The target is a serine hydrolase from Bacillaceae.

Target sequence: MYFINEQHQQNYINLMAEYELKRGSVDRQYEANIYIAAVPYIFDLIDLDKLNKSGGPLYHLMEWDEEKKKHVPAHPGLTGSTTKLLTVGLSLYNGYPTDLDYTYSREFANVIIQAIKIRNNLENAATIFEDSIRDD

Starting binder sequence: NDGAPITEEEFRRYRRELERIEREARARGDNLRKLVAQVALIILALAREDPSYQAILRAFLRALFN

Predicted starting complex, target first:
């Protein structure tokens, strides 16, 4: 499973435990959301004491826009790239509109690829940086 | 062969197929399939420069073609 660094992995473990989830559960929409929320620059914006257990951790960074009748990214700590990751995570969760092109950094691309592998149950597909943790 | 570099012909063929899948998915509101196709296009560009992406490219193509 690809992680940007050890902090990303530790954040993922913490959020999975917070939501009482096991890797590969039927809650793949939550797992993909959590994987993106665990990215250090996103995770640092999340107040764990205020997590919405019914909507996944990324909803903490959203607010309702009455004019548009939808949730929009609203946390002042978001950048252009972290906003894009946020919208990808929500798209994998509930179909939130987002569009990608192929101009992203390799690290950014690897995060998105891994999130889709989780959401689509592609666990048997090769990963780019798989240091295999043997499960047998 | 998963280890061989992607040829220019293969790249153009995959790009056309993925763009078609993206358009069709967008037209019917299949946001997940659309997003997977868009990421496959990103992987395709990476695999042209770095063969280590070829196996994940094939997995994404398999997921899109079922």
């Amino acid at each position: 499973m690809y992680f940007i660094n050890e902090q990303h992995q530790q954040n993922y473990i913490n959020l999975m435990a917070e939501y009482e989830l096991k890797r590969g559960s039927v809650d793949r929409q939550y797992e993909a959301n959590i994987y993106i929320a665990a990215v250090p620059y996103i995770f640092d914006l999340i107040d764990l004491d205020k997590l919405n257990k019914s909507g996944g951790p990324l909803y903490h960074l959203m607010e309702w826009d009455e004019e548009k009748k939808k949730h929009v990214p609203a946390h002042p700590g978001l950048t252009g790239s972290t906003t894009k990751l946020l919208t990808v995570g929500l798209s994998l969760y509930n179909g939130y509109p987002t569009d990608l092109d192929y101009t992203y950094s390799r690290e950014f691309a690897n995060v998105i690829i891994q999130a889709i592998k989780i959401r689509n149950n592609l666990e048997n597909a090769a990963t780019i940086f798989e240091d295999s943790i043997r499960d047998d | 062969n998963d280890g061989a570099p992607i040829t220019e012909e293969e790249f153009r063929r995959y790009r056309r197929e993925l763009e078609r899948i993206e358009r069709e998915a967008r037209a019917r509101g299949d946001n997940l399939r659309k997003l997977v196709a868009q990421v496959a296009l990103i992987i395709l560009a990476l695999a042209r420069e770095d063969p280590s992406y070829q196996a994940i490219l094939r997995a994404f193509l398999r997921a899109l073609f079922n």

Every structure and binding outcome here comes from prediction, and none from measurement.

The first variant carries Ala59→Leu in helix 3 of the binder, where alanine has no stable contact with the target. Relative to the starting design, the replacement is predicted to make a better binder. Leu59 packs against the target's Lys117, Leu122 and Ala126, while binder Ile56 loses its contact with Lys117. The longer side chain probably reaches a surface that a methyl group cannot. This variant becomes the baseline.

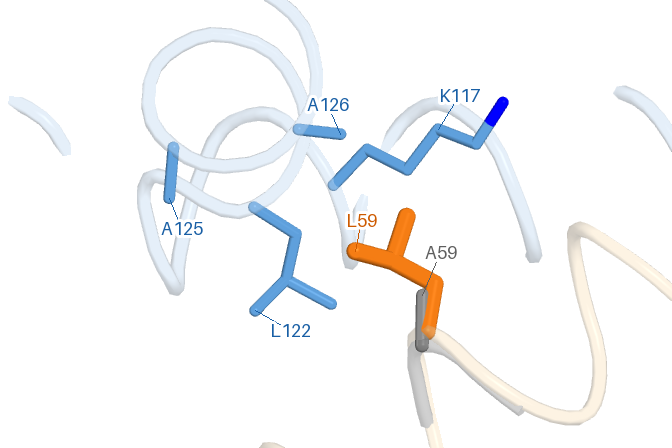
Ala59→Leu, with the old side chain in gray, the new one in orange, and target Lys117, Leu122, Ala125 and Ala126 in blue. The close-ups each come from a single predicted structure, whose polar contacts are dashed; the text follows the consensus of the predictions, so the two can differ.

Leu59→Val shortens the side chain that lies against target Lys117, Leu122 and Ala126. The modelled interaction is essentially undisturbed. Val59 touches target Leu122 and Ala125, and elsewhere binder Val39 and Ile56 pick up target Ile113. A smaller branched residue appears sufficient to reach Leu122. The baseline keeps leucine.

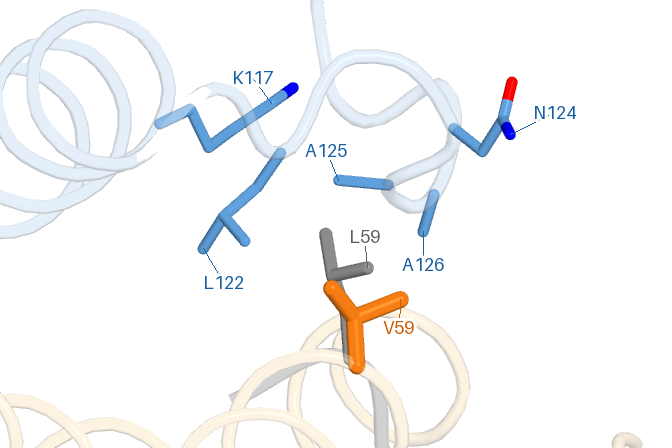
Leu59→Val beside target Lys117, Leu122, Asn124, Ala125 and Ala126.

Ile42→Leu, in binder helix 2, moves the branch point of a side chain resting on target Leu100 and Tyr104. In this binder, the replacement does not appreciably alter predicted binding. Leu42 meets target Ala109 instead, and binder Val39 gains contact with Leu100. One set of nonpolar contacts seems to stand in for another, and Ile42 stays.

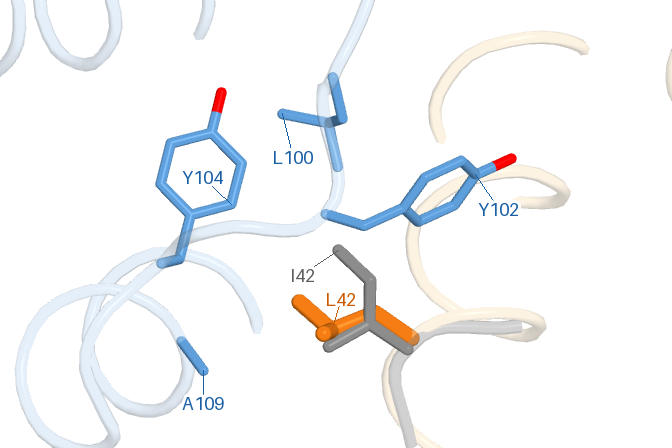
Ile42→Leu among target Leu100, Tyr102, Tyr104 and Ala109.

Tyr53→Asp/Leu59→Ala changes two positions in helix 3. Tyr53 lies against target Arg106 and Ile113 and hydrogen-bonds to Asn110, while Leu59 covers target Lys117, Leu122 and Ala126. Compared with the baseline, the pair makes a far poorer binder in the prediction. The pose shifts, Asp53 forms a salt bridge with Arg106 but reaches neither of tyrosine's other partners, and Ala59 has no lasting contact. Undoing the earlier gain at position 59 likely contributes, so the cost of aspartate alone is unknown. Neither replacement is kept.

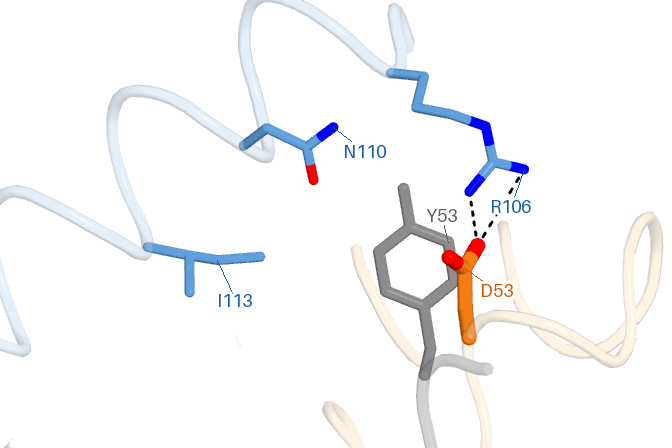
Tyr53→Asp with target Arg106, Asn110 and Ile113.

Phe60→Trp enlarges a helix 3 ring that sits on a hydrophobic patch formed by target Ile113, Ile116 and Leu122. With this replacement, the computed interaction is undermined. Trp60 retains those partners and adds target Lys117, while binder Val39 trades target Ile112 for Ile113. The contacts do not readily explain the loss, though the bulkier indole may fit the patch less comfortably. Phe60 remains.

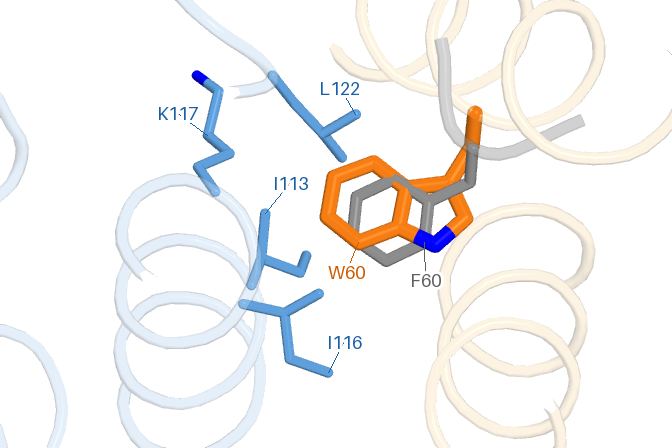
Phe60→Trp against target Ile113, Ile116, Lys117 and Leu122.

Gly3→Phe/Val36→Ala alters a loop glycine with no stable target contact and a helix 2 valine that leans on target Ile116. Together the replacements boost predicted binding. Phe3 also finds no regular partner, and Ala36 only grazes target Ile116 and Asn120. Binder Asn31 leaves target Gly95 to hydrogen-bond with the side chain and backbone of Ser91, and binder Val39 moves from target Ile112 to Leu100. A smaller residue at 36 may let helix 2 settle differently, but neither replacement is tested alone. Both enter the baseline.

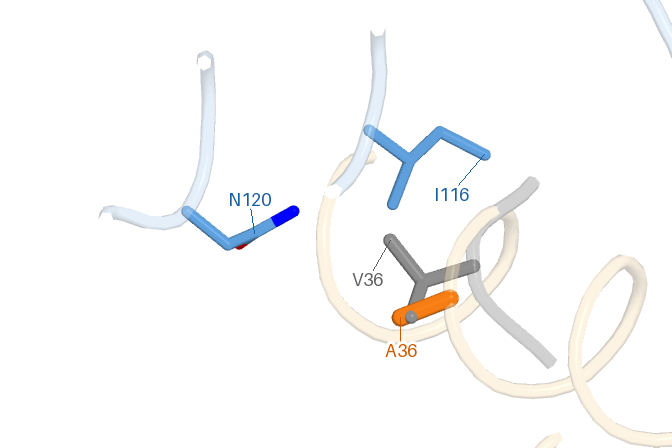
Val36→Ala near target Ile116 and Asn120.

Gln38→Ala removes a helix 2 amide that hydrogen-bonds to target Asp99 and the backbone of Leu100, from a side chain that also packs against both. The variant is predicted to bind about as well as the baseline. Ala38 keeps only the packing with Leu100, while binder Leu35, Val39 and Ile42 gain contacts with target Thr98, Ile112 and Leu100, respectively. This extra packing may offset the missing hydrogen bonds. The baseline retains Gln38.

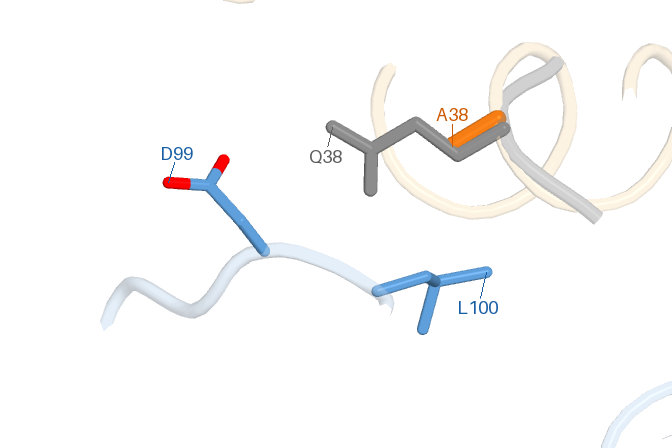
Gln38→Ala beside target Asp99 and Leu100.

Gln38→Val puts a branched, nonpolar side chain in place of the same glutamine at target Asp99 and Leu100. Due to this replacement, the modelled interaction is severely undermined. Val38 still touches Leu100, but binder Val39 loses its hold on that residue. Alanine gives up the same hydrogen bonds without penalty, so their loss is an insufficient explanation. Valine brings none of the compensating packing, and its branching close to the backbone may crowd the site or strain the helix. It is not carried forward.

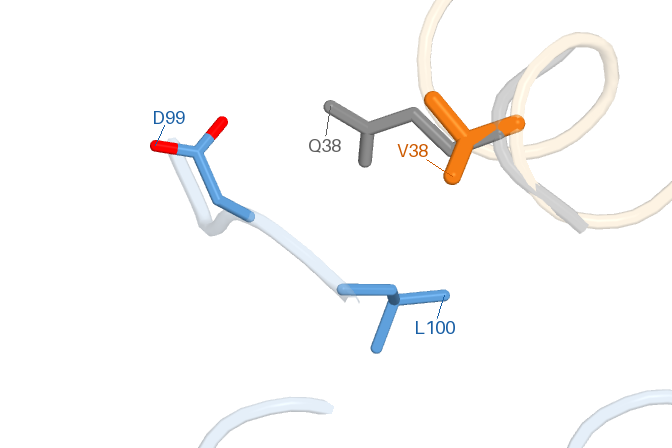
Gln38→Val beside target Asp99 and Leu100.

Leu59→Thr introduces a small, polar side chain where the current baseline touches target Leu122. The replacement leaves expected binding about where it was. Thr59 contacts target Leu122 and Ala126. As with valine, reaching Leu122 seems to matter more than the exact side chain, and a hydroxyl is tolerated. Leu59 stays in place.

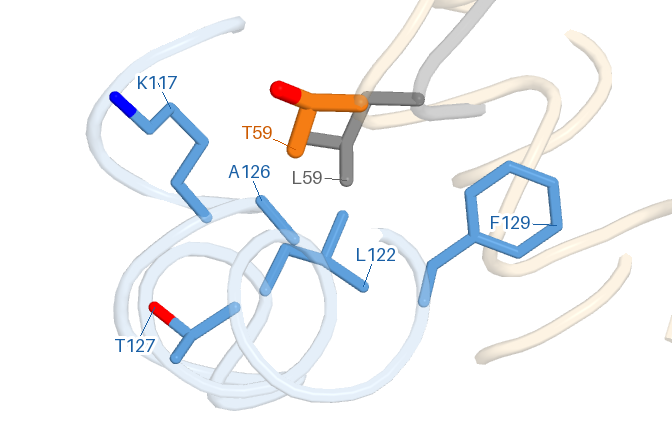
Leu59→Thr with target Lys117, Leu122, Ala126, Thr127 and Phe129.

Leu32→Ala/Tyr53→Asn shrinks two binder residues. Leu32, in helix 2, rests against target Leu92 and Arg119, and Tyr53 lies along target Arg106 and hydrogen-bonds to Asn110. Relative to the baseline, this is predicted to be a much poorer binder. No reliable bound arrangement emerges, so new contacts cannot be assigned. Removing bulk from two helices at once plausibly costs too much packing, though the share of each is unresolved. The baseline is unchanged.

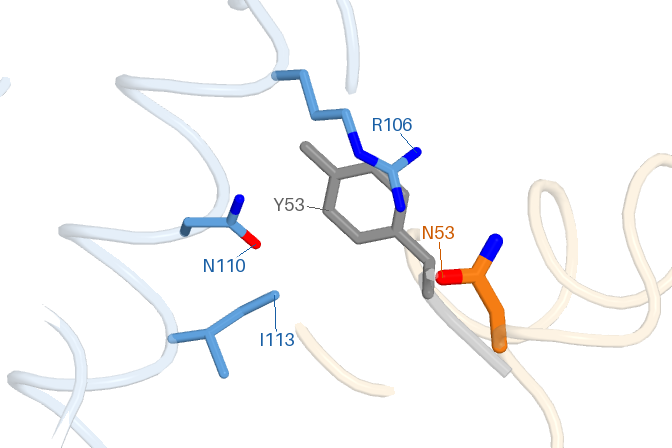
Tyr53→Asn with target Arg106, Asn110 and Ile113.

Val39→Trp/Leu59→Asn replaces a helix 2 valine nestled among target Leu100, Ile113 and Ile116, along with the leucine on target Leu122. With the two changes, the computed interaction is greatly weakened, and the binder cannot be placed with confidence. Tryptophan may be too broad for the hydrophobic site, and asparagine may suit Leu122 poorly, but the effects cannot be separated. Both are set aside.

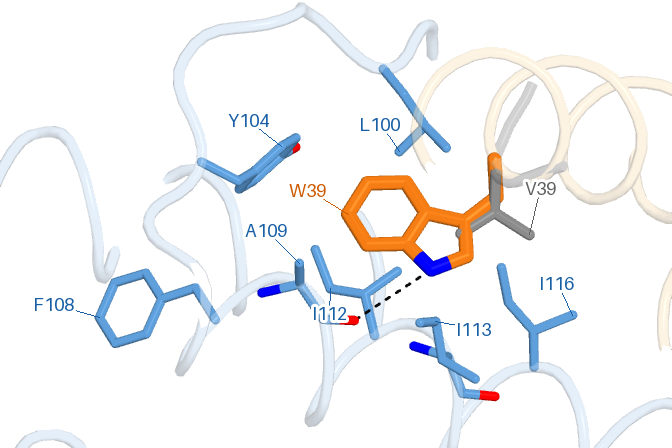
Val39→Trp among target Leu100, Tyr104, Phe108, Ala109, Ile112, Ile113 and Ile116.

Phe60→Tyr adds a hydroxyl to the ring that now contacts target Ile113, Ile116, Lys117 and Leu122. In this binder, the replacement reduces predicted binding. Tyr60 hydrogen-bonds to the target backbone at Ile113 and Lys117 and keeps most of the packing, while binder Leu35 loses target Leu92. The new bonds may not repay the cost of stripping water from a hydroxyl in a nonpolar patch. As with tryptophan, added size could also matter. Phenylalanine is retained.

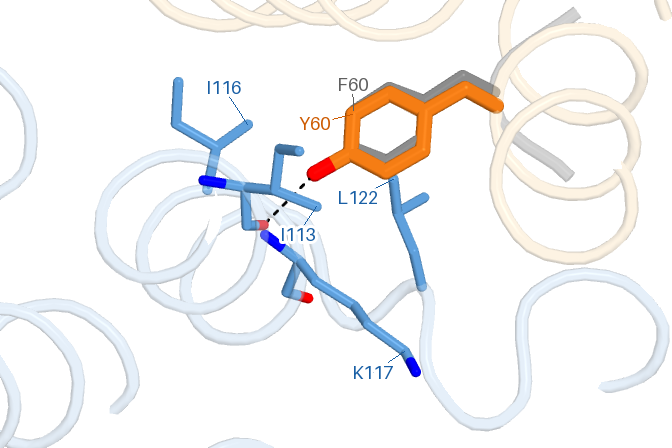
Phe60→Tyr against target Ile113, Ile116, Lys117 and Leu122.

Val39→Met lengthens the side chain facing target Leu100, Ile113 and Ile116. Against the baseline, the replacement makes a better binder in the model. Met39 holds these contacts and extends to target Ala109 and Ile112. Binder Ile42, Tyr53 and Leu59 also gain packing, with target Leu100, Ile113 and Lys117, respectively. Flexible, unbranched methionine probably fills space that valine leaves open, in a way that rigid tryptophan might not. This variant is the new baseline.

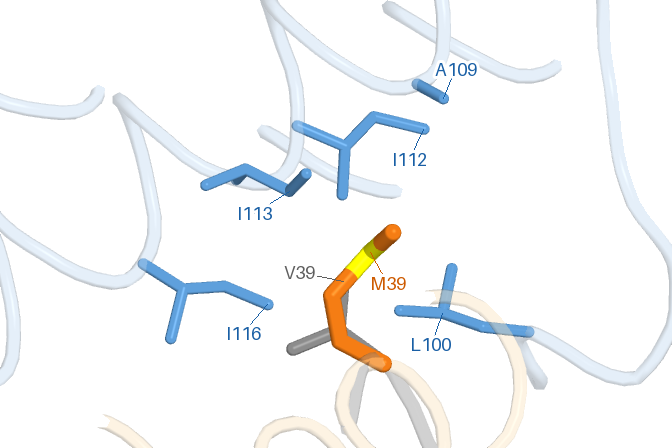
Val39→Met among target Leu100, Ala109, Ile112, Ile113 and Ile116.

Leu32→Ser/Phe60→Leu exchanges the leucine on target Leu92 and Arg119 and the ring on target Ile113, Ile116, Lys117 and Leu122. Due to the pair, the predicted interaction is badly undermined. The complex is too uncertain for contacts to be read. Both replacements reduce nonpolar surface, a likely cause, although neither can be blamed individually. The baseline stands.

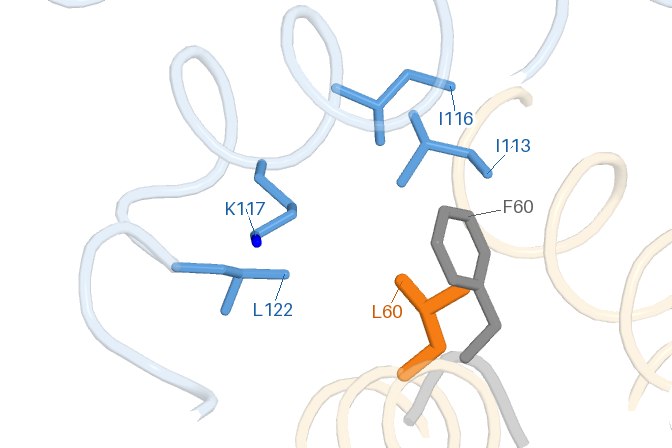
Phe60→Leu with target Ile113, Ile116, Lys117 and Leu122.

Met39→Asp/Asp50→Glu changes the methionine surrounded by target Leu100, Ala109, Ile112, Ile113 and Ile116, and a loop aspartate that forms a salt bridge with target Arg106. The combination sharply reduces modelled binding and leaves no dependable placement of the binder. Burying a carboxylate among hydrophobic residues is the more obvious chemical liability, since glutamate preserves the charge at 50, but neither change is isolated. Neither is adopted.

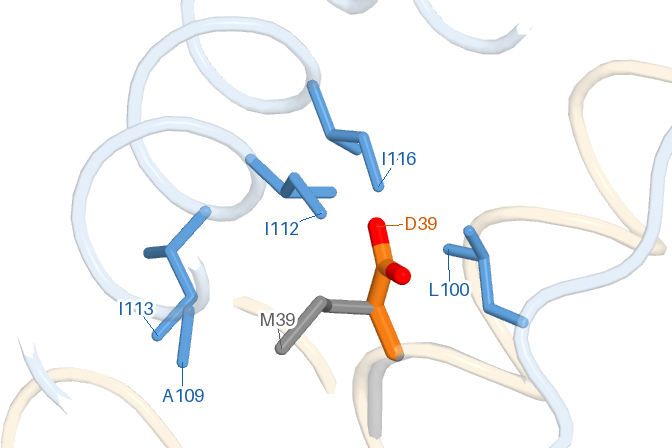
Met39→Asp, laid onto the baseline pose, among target Leu100, Ala109, Ile112, Ile113 and Ile116.

Arg26→Met takes the charge off a helix 1 residue that pairs with target Asp99. Relative to the baseline, it yields a roughly equivalent binder by prediction. Met26 has no persistent target contact, and the salt bridge between binder Glu49 and target Arg106 also disappears. These ion pairs seem to add little, perhaps because water competes for them. Arg26 is kept.

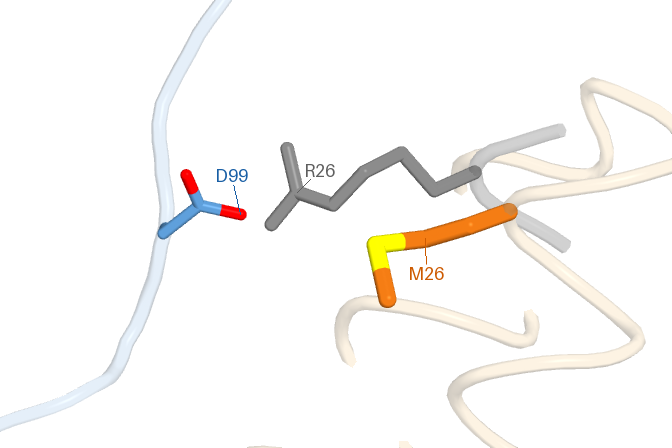
Arg26→Met near target Asp99.

Gln38→Tyr/Phe60→Tyr replaces the glutamine bonded to target Asp99 and Leu100 and the phenylalanine on target Ile113, Ile116, Lys117 and Leu122. With both tyrosines, the computed interaction is heavily undermined, and no trustworthy pose results. Tyr60 was already unfavorable in an earlier baseline, and a large ring at 38 may add crowding. The variant is dropped.

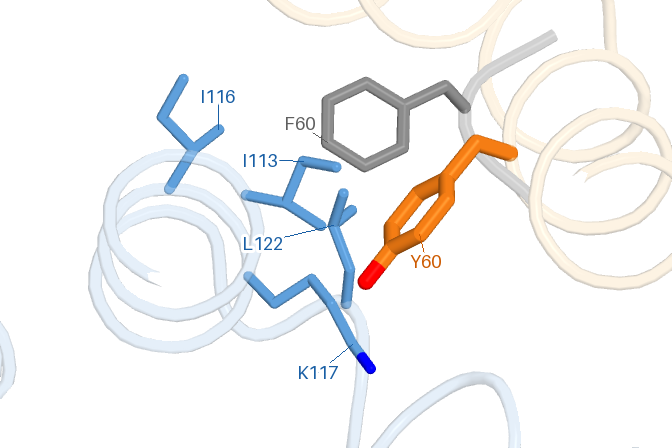
Phe60→Tyr, laid onto the baseline pose, with target Ile113, Ile116, Lys117 and Leu122.

Leu32→Ala/Tyr53→Ile trims the leucine on target Leu92 and Arg119 and replaces the tyrosine that touches target Arg106 and Ile113 and hydrogen-bonds to Asn110. In this binder, the pair greatly reduces expected binding. The binder shifts, and Ala32 loses Leu92 while keeping Arg119 and making a backbone hydrogen bond to target Asn120. Ile53 finds no stable partner, and binder Leu46 and Glu49 both lose Arg106. Nonpolar character alone may not substitute for tyrosine's reach and hydroxyl, though the change at 32 confounds that reading. The baseline keeps both residues.

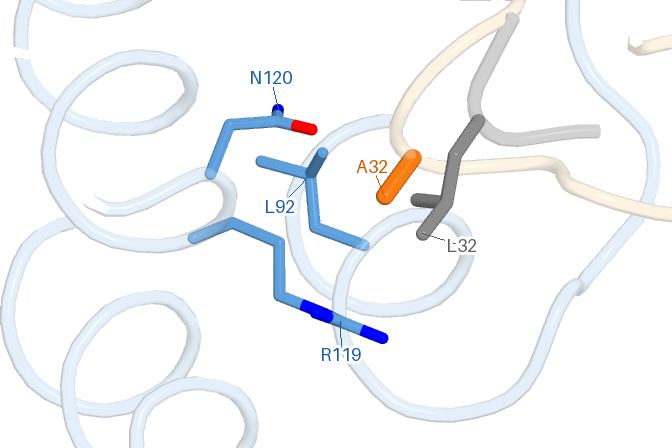
Leu32→Ala with target Leu92, Arg119 and Asn120.

The best design overall carries Gly3→Phe/Val36→Ala/Val39→Met/Ala59→Leu and is predicted to bind far better than the start, with a confidently modelled interface.

Final binder sequence: NDFAPITEEEFRRYRRELERIEREARARGDNLRKLAAQMALIILALAREDPSYQAILRLFLRALFN

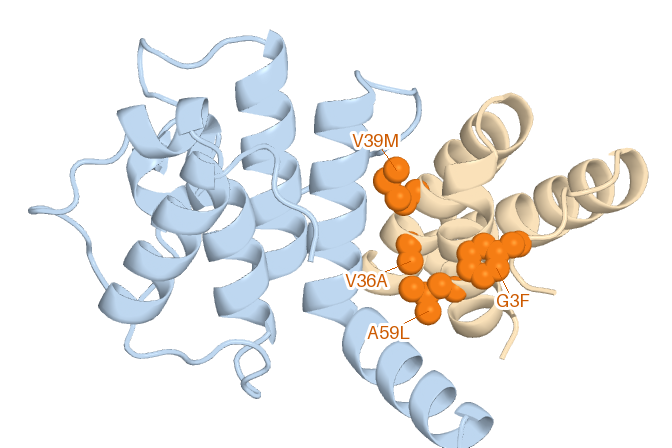
The whole final complex, with the target in pale blue, the binder in pale orange and the side chains that differ from the start as orange spheres.

The predictions favor a binder whose helices 2 and 3 fit closely over the target's hydrophobic surface at Leu100, Ala109, Ile112, Ile113, Ile116 and Leu122. Binder position 39 does best with flexible, nonpolar methionine, and position 60 prefers phenylalanine to tryptophan or tyrosine. Position 59 needs enough side chain to reach target Leu122, which leucine, valine and threonine all supply. Alanine at 36 is favored together with phenylalanine at 3.

Around this core, the predictions support keeping binder Leu32 against target Leu92 and Arg119, and binder Tyr53 against target Arg106 and Asn110, although that evidence comes only from paired replacements. The binder's Arg26 salt bridge and Gln38 hydrogen bonds each appear dispensable, and position 42 accepts leucine or isoleucine. The choices to avoid are valine at 38 and, on the less direct evidence of pairs, a negative charge or a bulky ring at 39, tyrosine at 38, and smaller side chains at 32, 53 and 60.